# Side-chain substitutions in a minibinder against a Nonlabens L,D-transpeptidase

The target was an L,D-transpeptidase family protein from Nonlabens sp. Its site consisted mostly of loops and combined tryptophans and other nonpolar side chains with basic residues and accessible backbone groups.

Target sequence: MYKLIFFLLSLLLLSGCKNTKIKKVEIIPVTKIIDSLNYSKSELTLLIDKSDYQLSVLSGKNVVKVNPVVFGTDPVKDKLMEGDRRIPEGSFKVRDFYPHKSWSKFIWINYPTEESFEKHNAAKESNMIDELASIGGEIGIHGTPLGKESLVLSKINWTWGCISMTNKDINDLYQIINKDMIIKFKK

Starting minibinder, 92 residues: DLEEDLLERAADMSDNELAEILIEYAESGDPDGESREAFDELLEEAAENLEDTDPGPDEFVDEYRESGGPDGDYISFAAFLIVEYLRKELAQ

Here is the predicted structure of the unmutated complex.
């Protein structure tokens, strides 16, 4: 932000244009965005793009807000079992959500789903994972310990298999979370 | 000694490689718990020697202990905290 704002201020000094405030739009709370666009909280969904390191709040096809996120220590492959440090792909729902002592907030998703079991069992049948492997659970979206938001901003995949956001961003997101909200994870 | 071993190797390793070794110590499943104990001792040393913030490393170690054992996100963050400590020690 500041480097880009500094560059644009330099251009304004050369041209005399009033262009300095365009770069600050990303600080707007999500609730203010949906109010100004007359969107309902009940219509919002989340899209997590693993390759782009992004969580998007959507209203239908419209992007409301984009947040940077990071993942587990094996960030590319689809989750097959407990302990693989991977993020599952597919469609999920919010199971529960609550304040969290260590991570600011925790938004719990309903992994494993029936599709999760299908992938897990196919992986066992093809000998990709141990026949005794557990499918896992307790996957969600959460913040960081205080003072460690740089992990997210620097794209350091530090989790065991959850999605991590900055505490500022998850506290903003938390305001529009509801039970059974649809969350999609794509490659 | 886990700390001395890792310090000797750390110059040739990425932070992620160090973290994976530490995670393996935390999750080894040794019958006597020796690898996990070494991990926990190094975590406590790291917390004592990193800069005190509010909340800081000491508060995280307390939360780690209160989680009742190995929670994956607590283990993975603890490994990265130890890596931060090892990098600080190497820079001295």
């Amino acid at each position: 932000m500041y480097k880009l704002i500094f560059f644009l201020l330099s251009l304004l000094l050369l041209s005399g244009c009033k262009n300095t405030k365009i770069k600050k739009v990303e600080i707007i709370p999500v609730t203010k965005i949906i109010d100004s666009l007359n969107y309902s909280k009940s219509e919002l969904t989340l899209l997590i793009d693993k390759s782009d390191y992004q969580l998007s709040v959507l209203s239908g096809k419209n992007v409301v807000k984009v947040n940077p996120v990071v993942f587990g220590t094996d960030p590319v492959k689809d989750k097959l079992m407990e302990g693989d440090r991977r993020i599952p792909e597919g469609s999920f729902k919010v199971r529960d959500f609550y304040p969290h002592k260590s991570w600011s907030k925790f938004i719990w998703i309903n992994y494993p789903t029936e599709e999760s079991f299908e992938k897990h069992n196919a992986a066992k049948e093809s000998n990709m994972i141990d026949e005794l492997a557990s499918i896992g659970g307790e996957i969600g979206i959460h913040g960081t310990p205080l003072g460690k938001e740089s992990l997210v901003l620097s794209k350091i995949n530090w989790t065991w298999g959850c999605i991590s956001m900055t505490n500022k961003d998850i506290n903003d997101l938390y305001q529009i979370i509801n039970k059974d909200m649809i969350i999609k994870f794509k490659k | 000694d886990l700390e001395e071993d890792l310090l000797e190797r750390a110059a040739d390793m990425s932070d992620n490689e160090l973290a994976e070794i530490l995670i393996e110590y935390a999750e080894s499943g040794d019958p006597d718990g020796e690898s996990r104990e070494a991990f926990d001792e190094l975590l406590e040393e790291a917390a004592e020697n990193l800069e005190d913030t509010d909340p800081g490393p000491d508060e995280f170690v307390d939360e780690y202990r209160e989680s009742g054992g190995p929670d994956g996100d607590y283990i993975s963050f603890a490994a990265f905290l130890i890596v931060e400590y090892l990098r600080k020690e190497l820079a001295q």

All structures were predicted, and the binding outcomes were computed from their interfaces rather than measured. Each variant was made from, and compared with, the best design up to that point, called the working design.

## Helix 2 and the adjoining helix 5 face

I23M, in binder helix 2, was predicted to be advantageous and was carried forward. Ile23 had rested against target Trp160, whereas Met23 reached both Trp160 and Thr73, probably because its unbranched side chain is longer and more flexible. Binder Ser76 also gained packing against Trp160 and a hydrogen bond to its backbone.

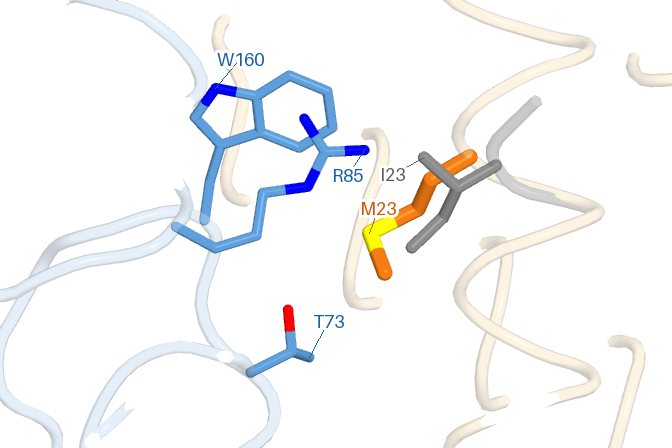
I23M beside target Thr73, Arg85 and Trp160, with the old side chain gray, the new one orange and target residues blue. Here and below, any dashes link polar atoms that lie close in one sampled model; the text goes by what most predictions agree on, which may be fewer bonds.

The combination of E27A, Y74W, S76D and F80L was predicted to be severely damaging, and no reliable complex emerged. Binder Glu27 had paired with target Arg85, Tyr74 had hydrogen-bonded to target Ser102, and Phe80 had covered target Thr73, Ile156 and Trp158. Binder Ser76 had bonded to the target backbone at Trp158 and Trp160, where a charged aspartate might fit poorly, but no single substitution could be blamed.

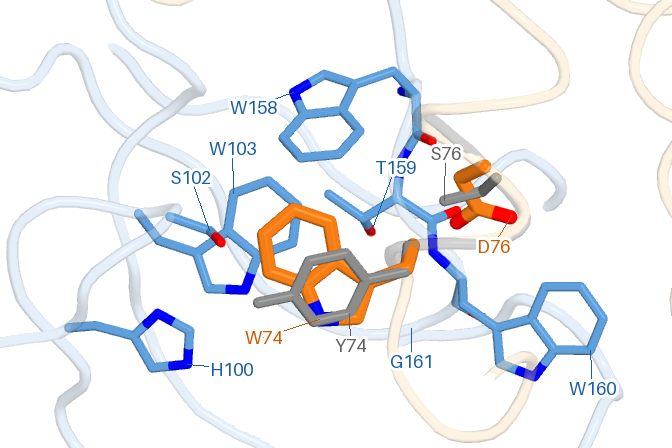
Y74W and S76D laid onto the earlier design's pose, near target Ser102, Trp103, Trp158 and Trp160.

E20R with F77I was also predicted to be highly damaging and left the binder's placement uncertain. Binder Glu20 had formed a hydrogen bond with target Thr73 and a salt bridge with Arg85, while binder Phe77 had lain against target Pro145, Lys148, Leu151 and Trp158. Repulsion between arginines, loss of the ring, or both could have been responsible.

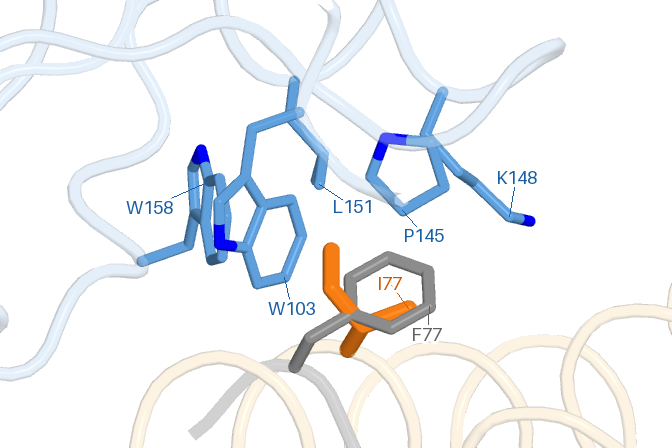
F77I with target Trp103, Pro145, Lys148, Leu151 and Trp158.

A variant carrying M23E, E24K, E66L and I75L was predicted to be strongly damaging, again without a dependable binding geometry. It put a charge where binder Met23 had met target Thr73 and Trp160, and a lysine near target Arg85. It also removed the acid paired with target Lys101 and reshaped binder residue 75, another neighbour of Trp160. These effects could not be separated.

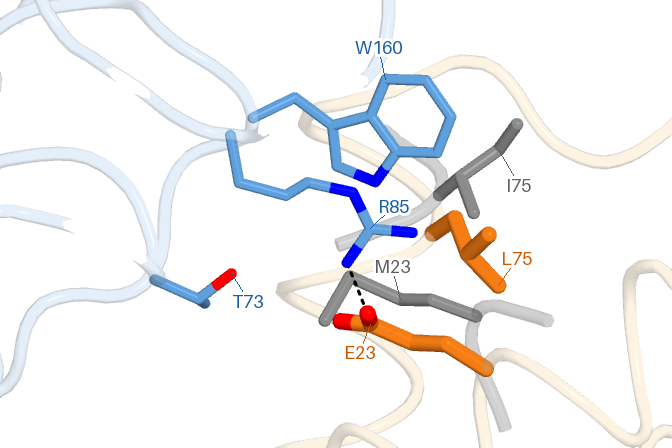
M23E and I75L with target Thr73, Arg85 and Trp160.

E20D alone was predicted to be tolerated, with no appreciable change, and was not retained. The shorter acid preserved the hydrogen bond to target Thr73 but gave up the salt bridge to Arg85.

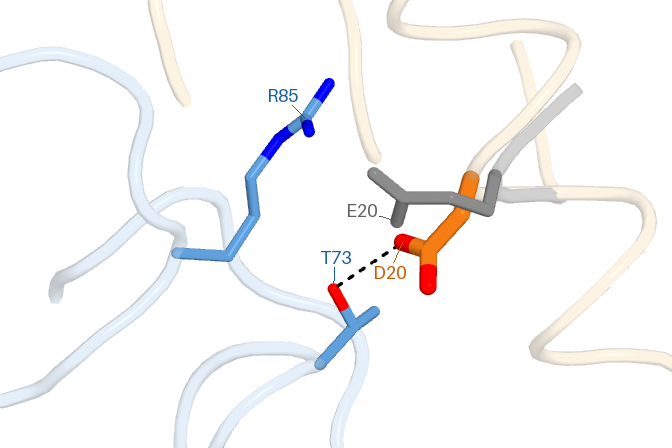
E20D with target Thr73 and Arg85.

Pairing E20D with E24D was predicted to be advantageous, and both entered the working design. Binder Glu24 had only grazed target Arg85, whereas Asp24 and Asp20 each formed a salt bridge with it, and Asp20 still bonded to target Thr73. Since E20D alone had been neutral, the gain probably came from Asp24, by itself or in cooperation with Asp20 one helical turn away.

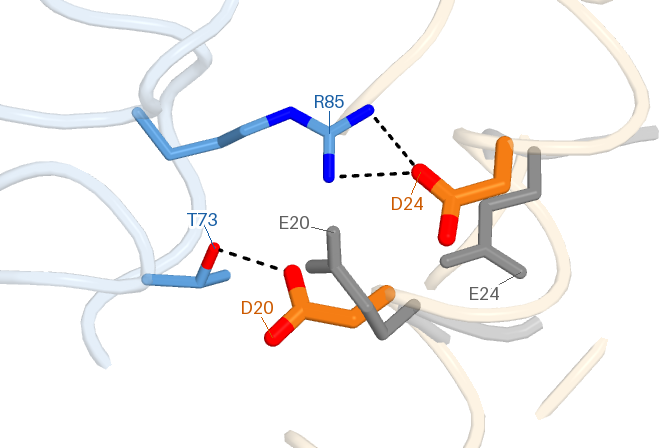
E20D and E24D with target Thr73 and Arg85.

M23I together with E45L was predicted to be damaging. In this background binder Met23 touched target Arg85 and Trp160, but Ile23 touched only Arg85. Binder Ile75 also lost contact with Trp160, Pro55 with target Gly147, and Ser76 with the backbone of target Trp158. Binder residue 45 in helix 3 had no persistent contact in either form, making the return to isoleucine the likelier cause.

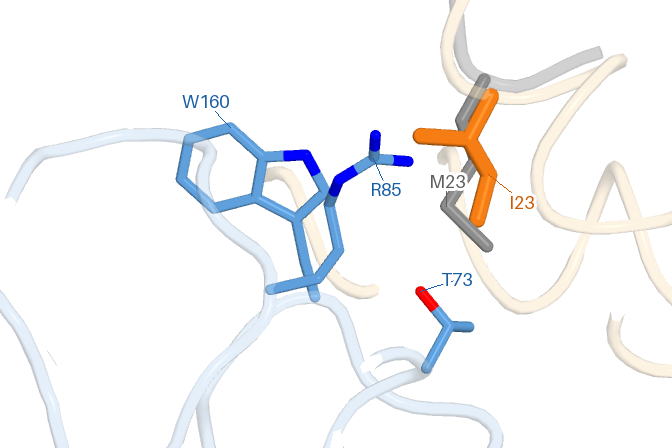
M23I with target Thr73, Arg85 and Trp160.

E41A, also in helix 3, was predicted to be tolerated but brought no gain and was set aside. Neither the glutamate nor the alanine engaged the target consistently.

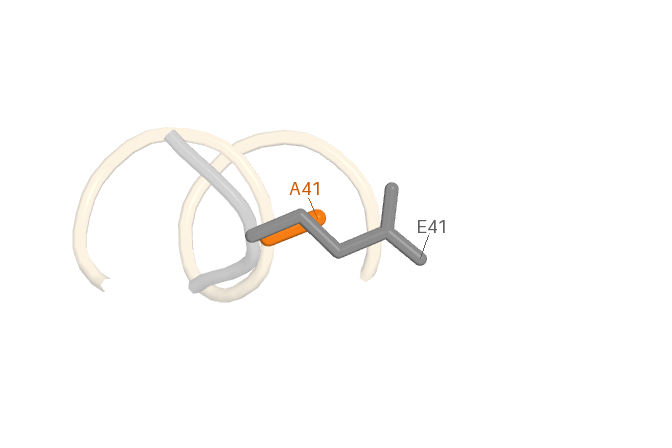
E41A, with no target residue near enough to be drawn.

## The later turns of helix 5 and their helix 2 neighbours

The helix 5 substitution E84Q was predicted to be severely damaging, and the complex could not be modelled with confidence. Binder Glu84 had only brushed target Lys148. Neutralizing it may have removed a longer-range attraction, but the contacts did not explain so large an effect.

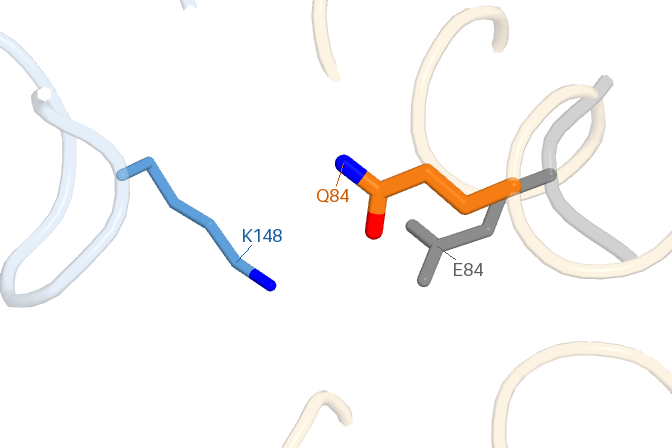
E84Q with target Lys148.

F77Y was predicted to be advantageous and joined the working design. The ring stayed against target Pro145, Leu151 and Trp158, although it no longer touched Lys148 in this model, and binder Asp20 gained packing against target Thr73. The added hydroxyl made no evident hydrogen bond to the target, so the source of the benefit remained unclear.

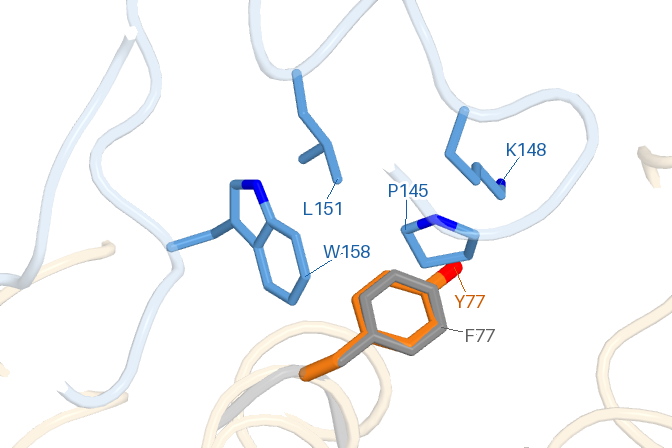
F77Y with target Pro145, Lys148, Leu151 and Trp158.

In helix 2, M23L was predicted to be strongly damaging. Leucine retained methionine's contacts with target Arg85 and Trp160 but not with Thr73. Binder Asp20 lost its hydrogen bond and packing with Thr73, and binder Ser76 its bond to the Trp160 backbone. As with isoleucine, a shorter, branched side chain appeared to unsettle neighbouring contacts despite being similarly nonpolar.

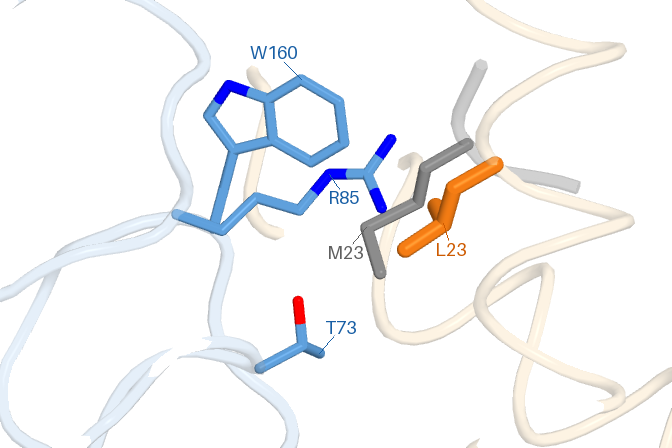
M23L with target Thr73, Arg85 and Trp160.

F80I was likewise predicted to be highly damaging. Binder Phe80 had spanned target Thr73, Ile156 and Trp158, whereas isoleucine reached only Trp158. Binder Asp20 again parted from Thr73, and Ser76 lost its backbone bond to target Trp160. The broad ring thus seemed to help seat both helices against the target loops.

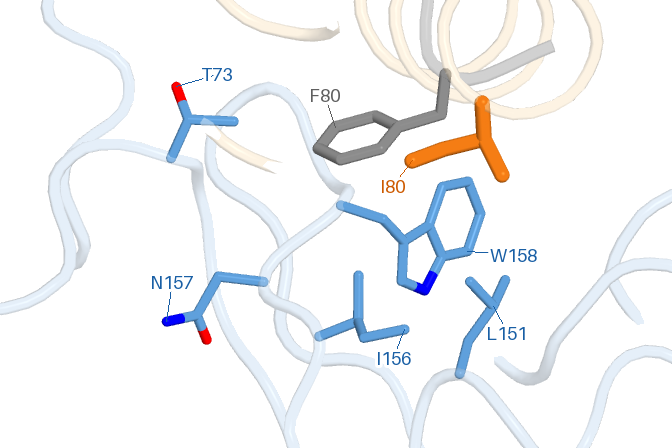
F80I with target Thr73, Ile156 and Trp158.

## Helix 4 and the interface rim

S67N and G68A, at the end of helix 4 and in the following loop, were predicted to be tolerated, with no net change, and were not kept. Neither position made lasting target contact before or after. The salt bridge between binder Glu66 and target Lys101 disappeared without evident cost.

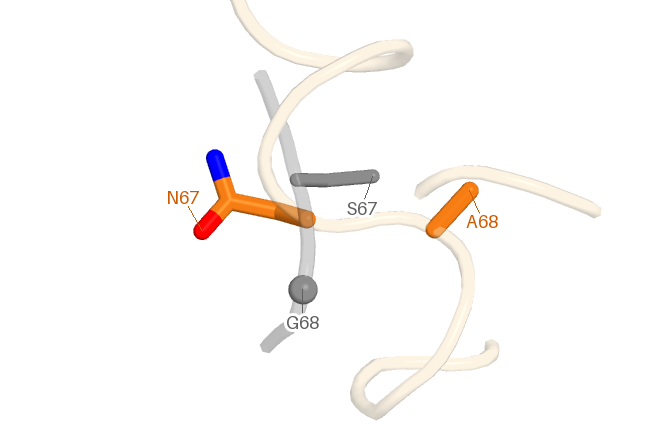
S67N and G68A, with no target residue near enough to be drawn.

Introduced together, D5E, G29E, P57V and E63H were predicted to be advantageous, and all were carried forward. Only residue 63 contacted the target steadily, and histidine reproduced glutamate's packing against target Lys101 and hydrogen bond to Ser102. Elsewhere, binder Asp54 and Glu84 gained salt bridges to target Lys148. This suggested an indirect adjustment of the fit, which could not be assigned to any one substitution.

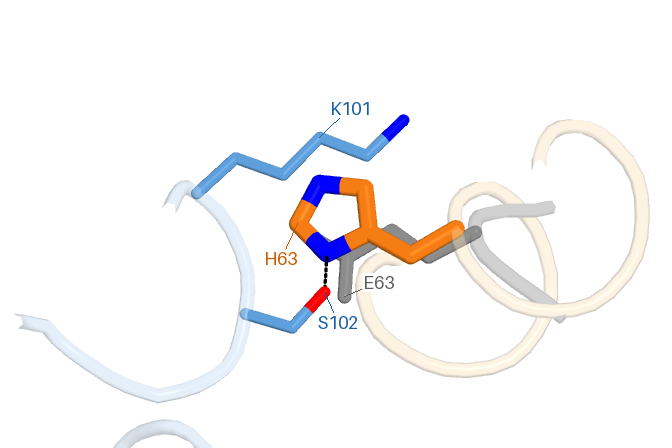
E63H with target Lys101 and Ser102.

S67N with P70E was predicted to be tolerated and essentially neutral, so the working design stood. Both binder positions remained without stable target contacts.

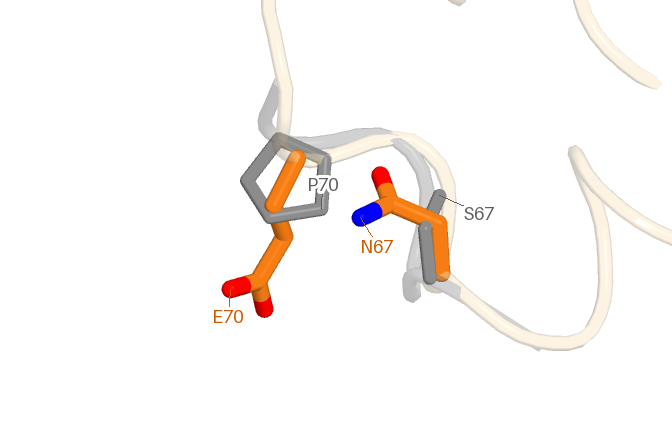
S67N and P70E, with no target residue near enough to be drawn.

In helix 4, E59H was predicted to be tolerated without benefit and was not adopted. Histidine settled against target Leu146, which glutamate had scarcely reached, while binder Glu84 lost its salt bridge to target Lys148. The changes may have offset each other, or both may have mattered little.

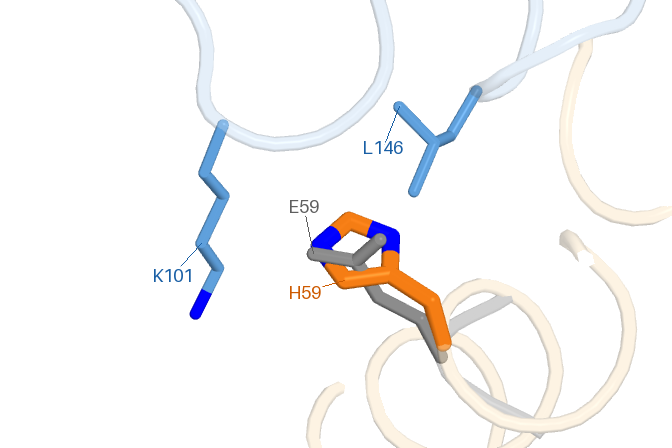
E59H with target Lys101 and Leu146.

## The surface spanning helices 2 and 5

The variant combining D20N, M23Y, D24R and Y77I was predicted to be damaging. Binder Asn20 and Arg24 made no steady contacts, forfeiting the salt bridges to target Arg85 and the hydrogen bond to Thr73, and Tyr23 met only target Trp160. Binder Ile77 kept target Pro145 and Trp158 but exchanged Lys148 and Leu151 for Trp103. Packing was redistributed elsewhere: binder Phe60 moved from target Trp103 to Pro145, Ser76 moved from target Thr159 to Trp158, Leu81 reached target Lys148, and Asp73 left target Cys162. Removal of the acids was a plausible contributor, though it was not isolated.

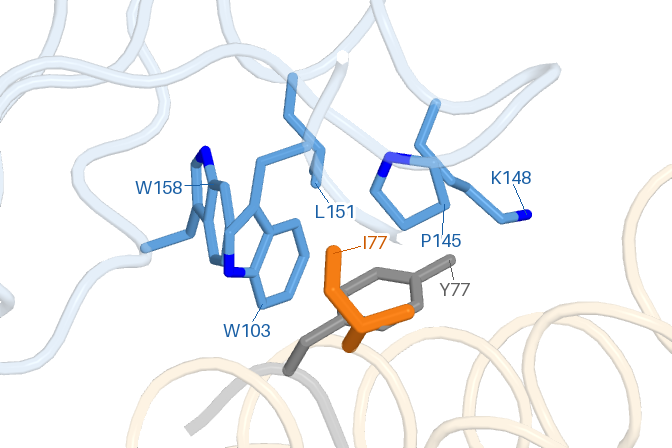
Y77I with target Trp103, Pro145, Lys148, Leu151 and Trp158.

E27V, H63K, G72I and F80D were jointly predicted to be severely damaging, and the binder shifted on the target. Binder Val27 lost contact with target Trp160, and Lys63 with target Lys101 and Ser102. Asp80, a small charged replacement for the ring, only skimmed the target. Binder Asp20 lost its bond to target Thr73, while Met23 and Asp24 lost their packing and salt bridge, respectively, with target Arg85. New contacts from binder Ile72 to Trp160, and from binder Asn16 to Thr73 and Arg85, evidently did not compensate.

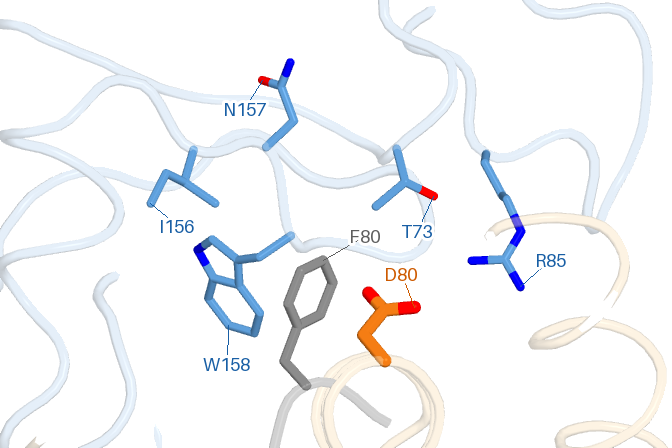
F80D with target Thr73, Arg85, Ile156 and Trp158.

## The interface as a whole

The best design carried D5E, E20D, I23M, E24D, G29E, P57V, E63H and F77Y. Together these were predicted to be highly advantageous relative to the start, and the interface was modelled with confidence.

Final sequence: DLEEELLERAADMSDNELADILMDYAESEDPDGESREAFDELLEEAAENLEDTDPGVDEFVDHYRESGGPDGDYISYAAFLIVEYLRKELAQ

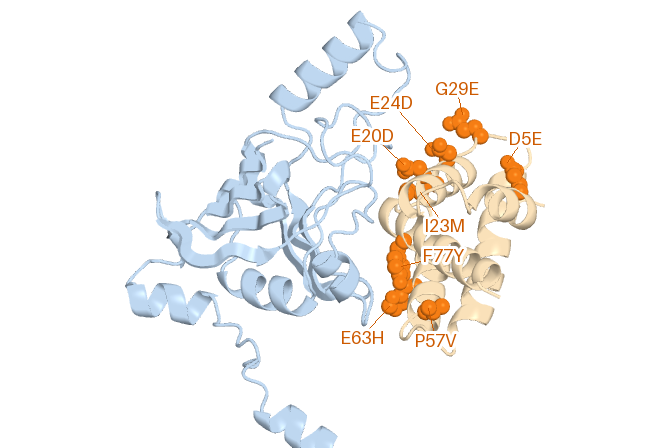
The final complex, with the target pale blue, the binder pale orange and side chains that differ from the start shown as orange spheres.

The predictions favored an interface carried by binder helices 2 and 5. On helix 2, they favored flexible methionine at position 23, among target Thr73, Arg85 and Trp160, and aspartates at 20 and 24 facing Arg85. On helix 5, they favored aromatic rings around target Trp158, with phenylalanine at 80 and tyrosine ahead of phenylalanine at 77, plus glutamate at 84 near target Lys148.

The favored design also retained binder Asp73, hydrogen-bonded to target His142 and the Trp160 backbone, Tyr74 against target Ser102 and Trp103, and the small hydroxyl of Ser76 against the target backbone, although none was varied alone. At the rim, either glutamate or histidine at binder position 63 could bond to target Ser102, and binder positions 41, 59, 67, 68 and 70 accepted the substitutions tried.

The clearest things to avoid, according to the predictions, were branched side chains at 23, a smaller aliphatic residue at 80 and a neutral amide at 84. Positive charges facing target Arg85 and isoleucine at 77 also appeared unfavorable, although that evidence came only from combined substitutions.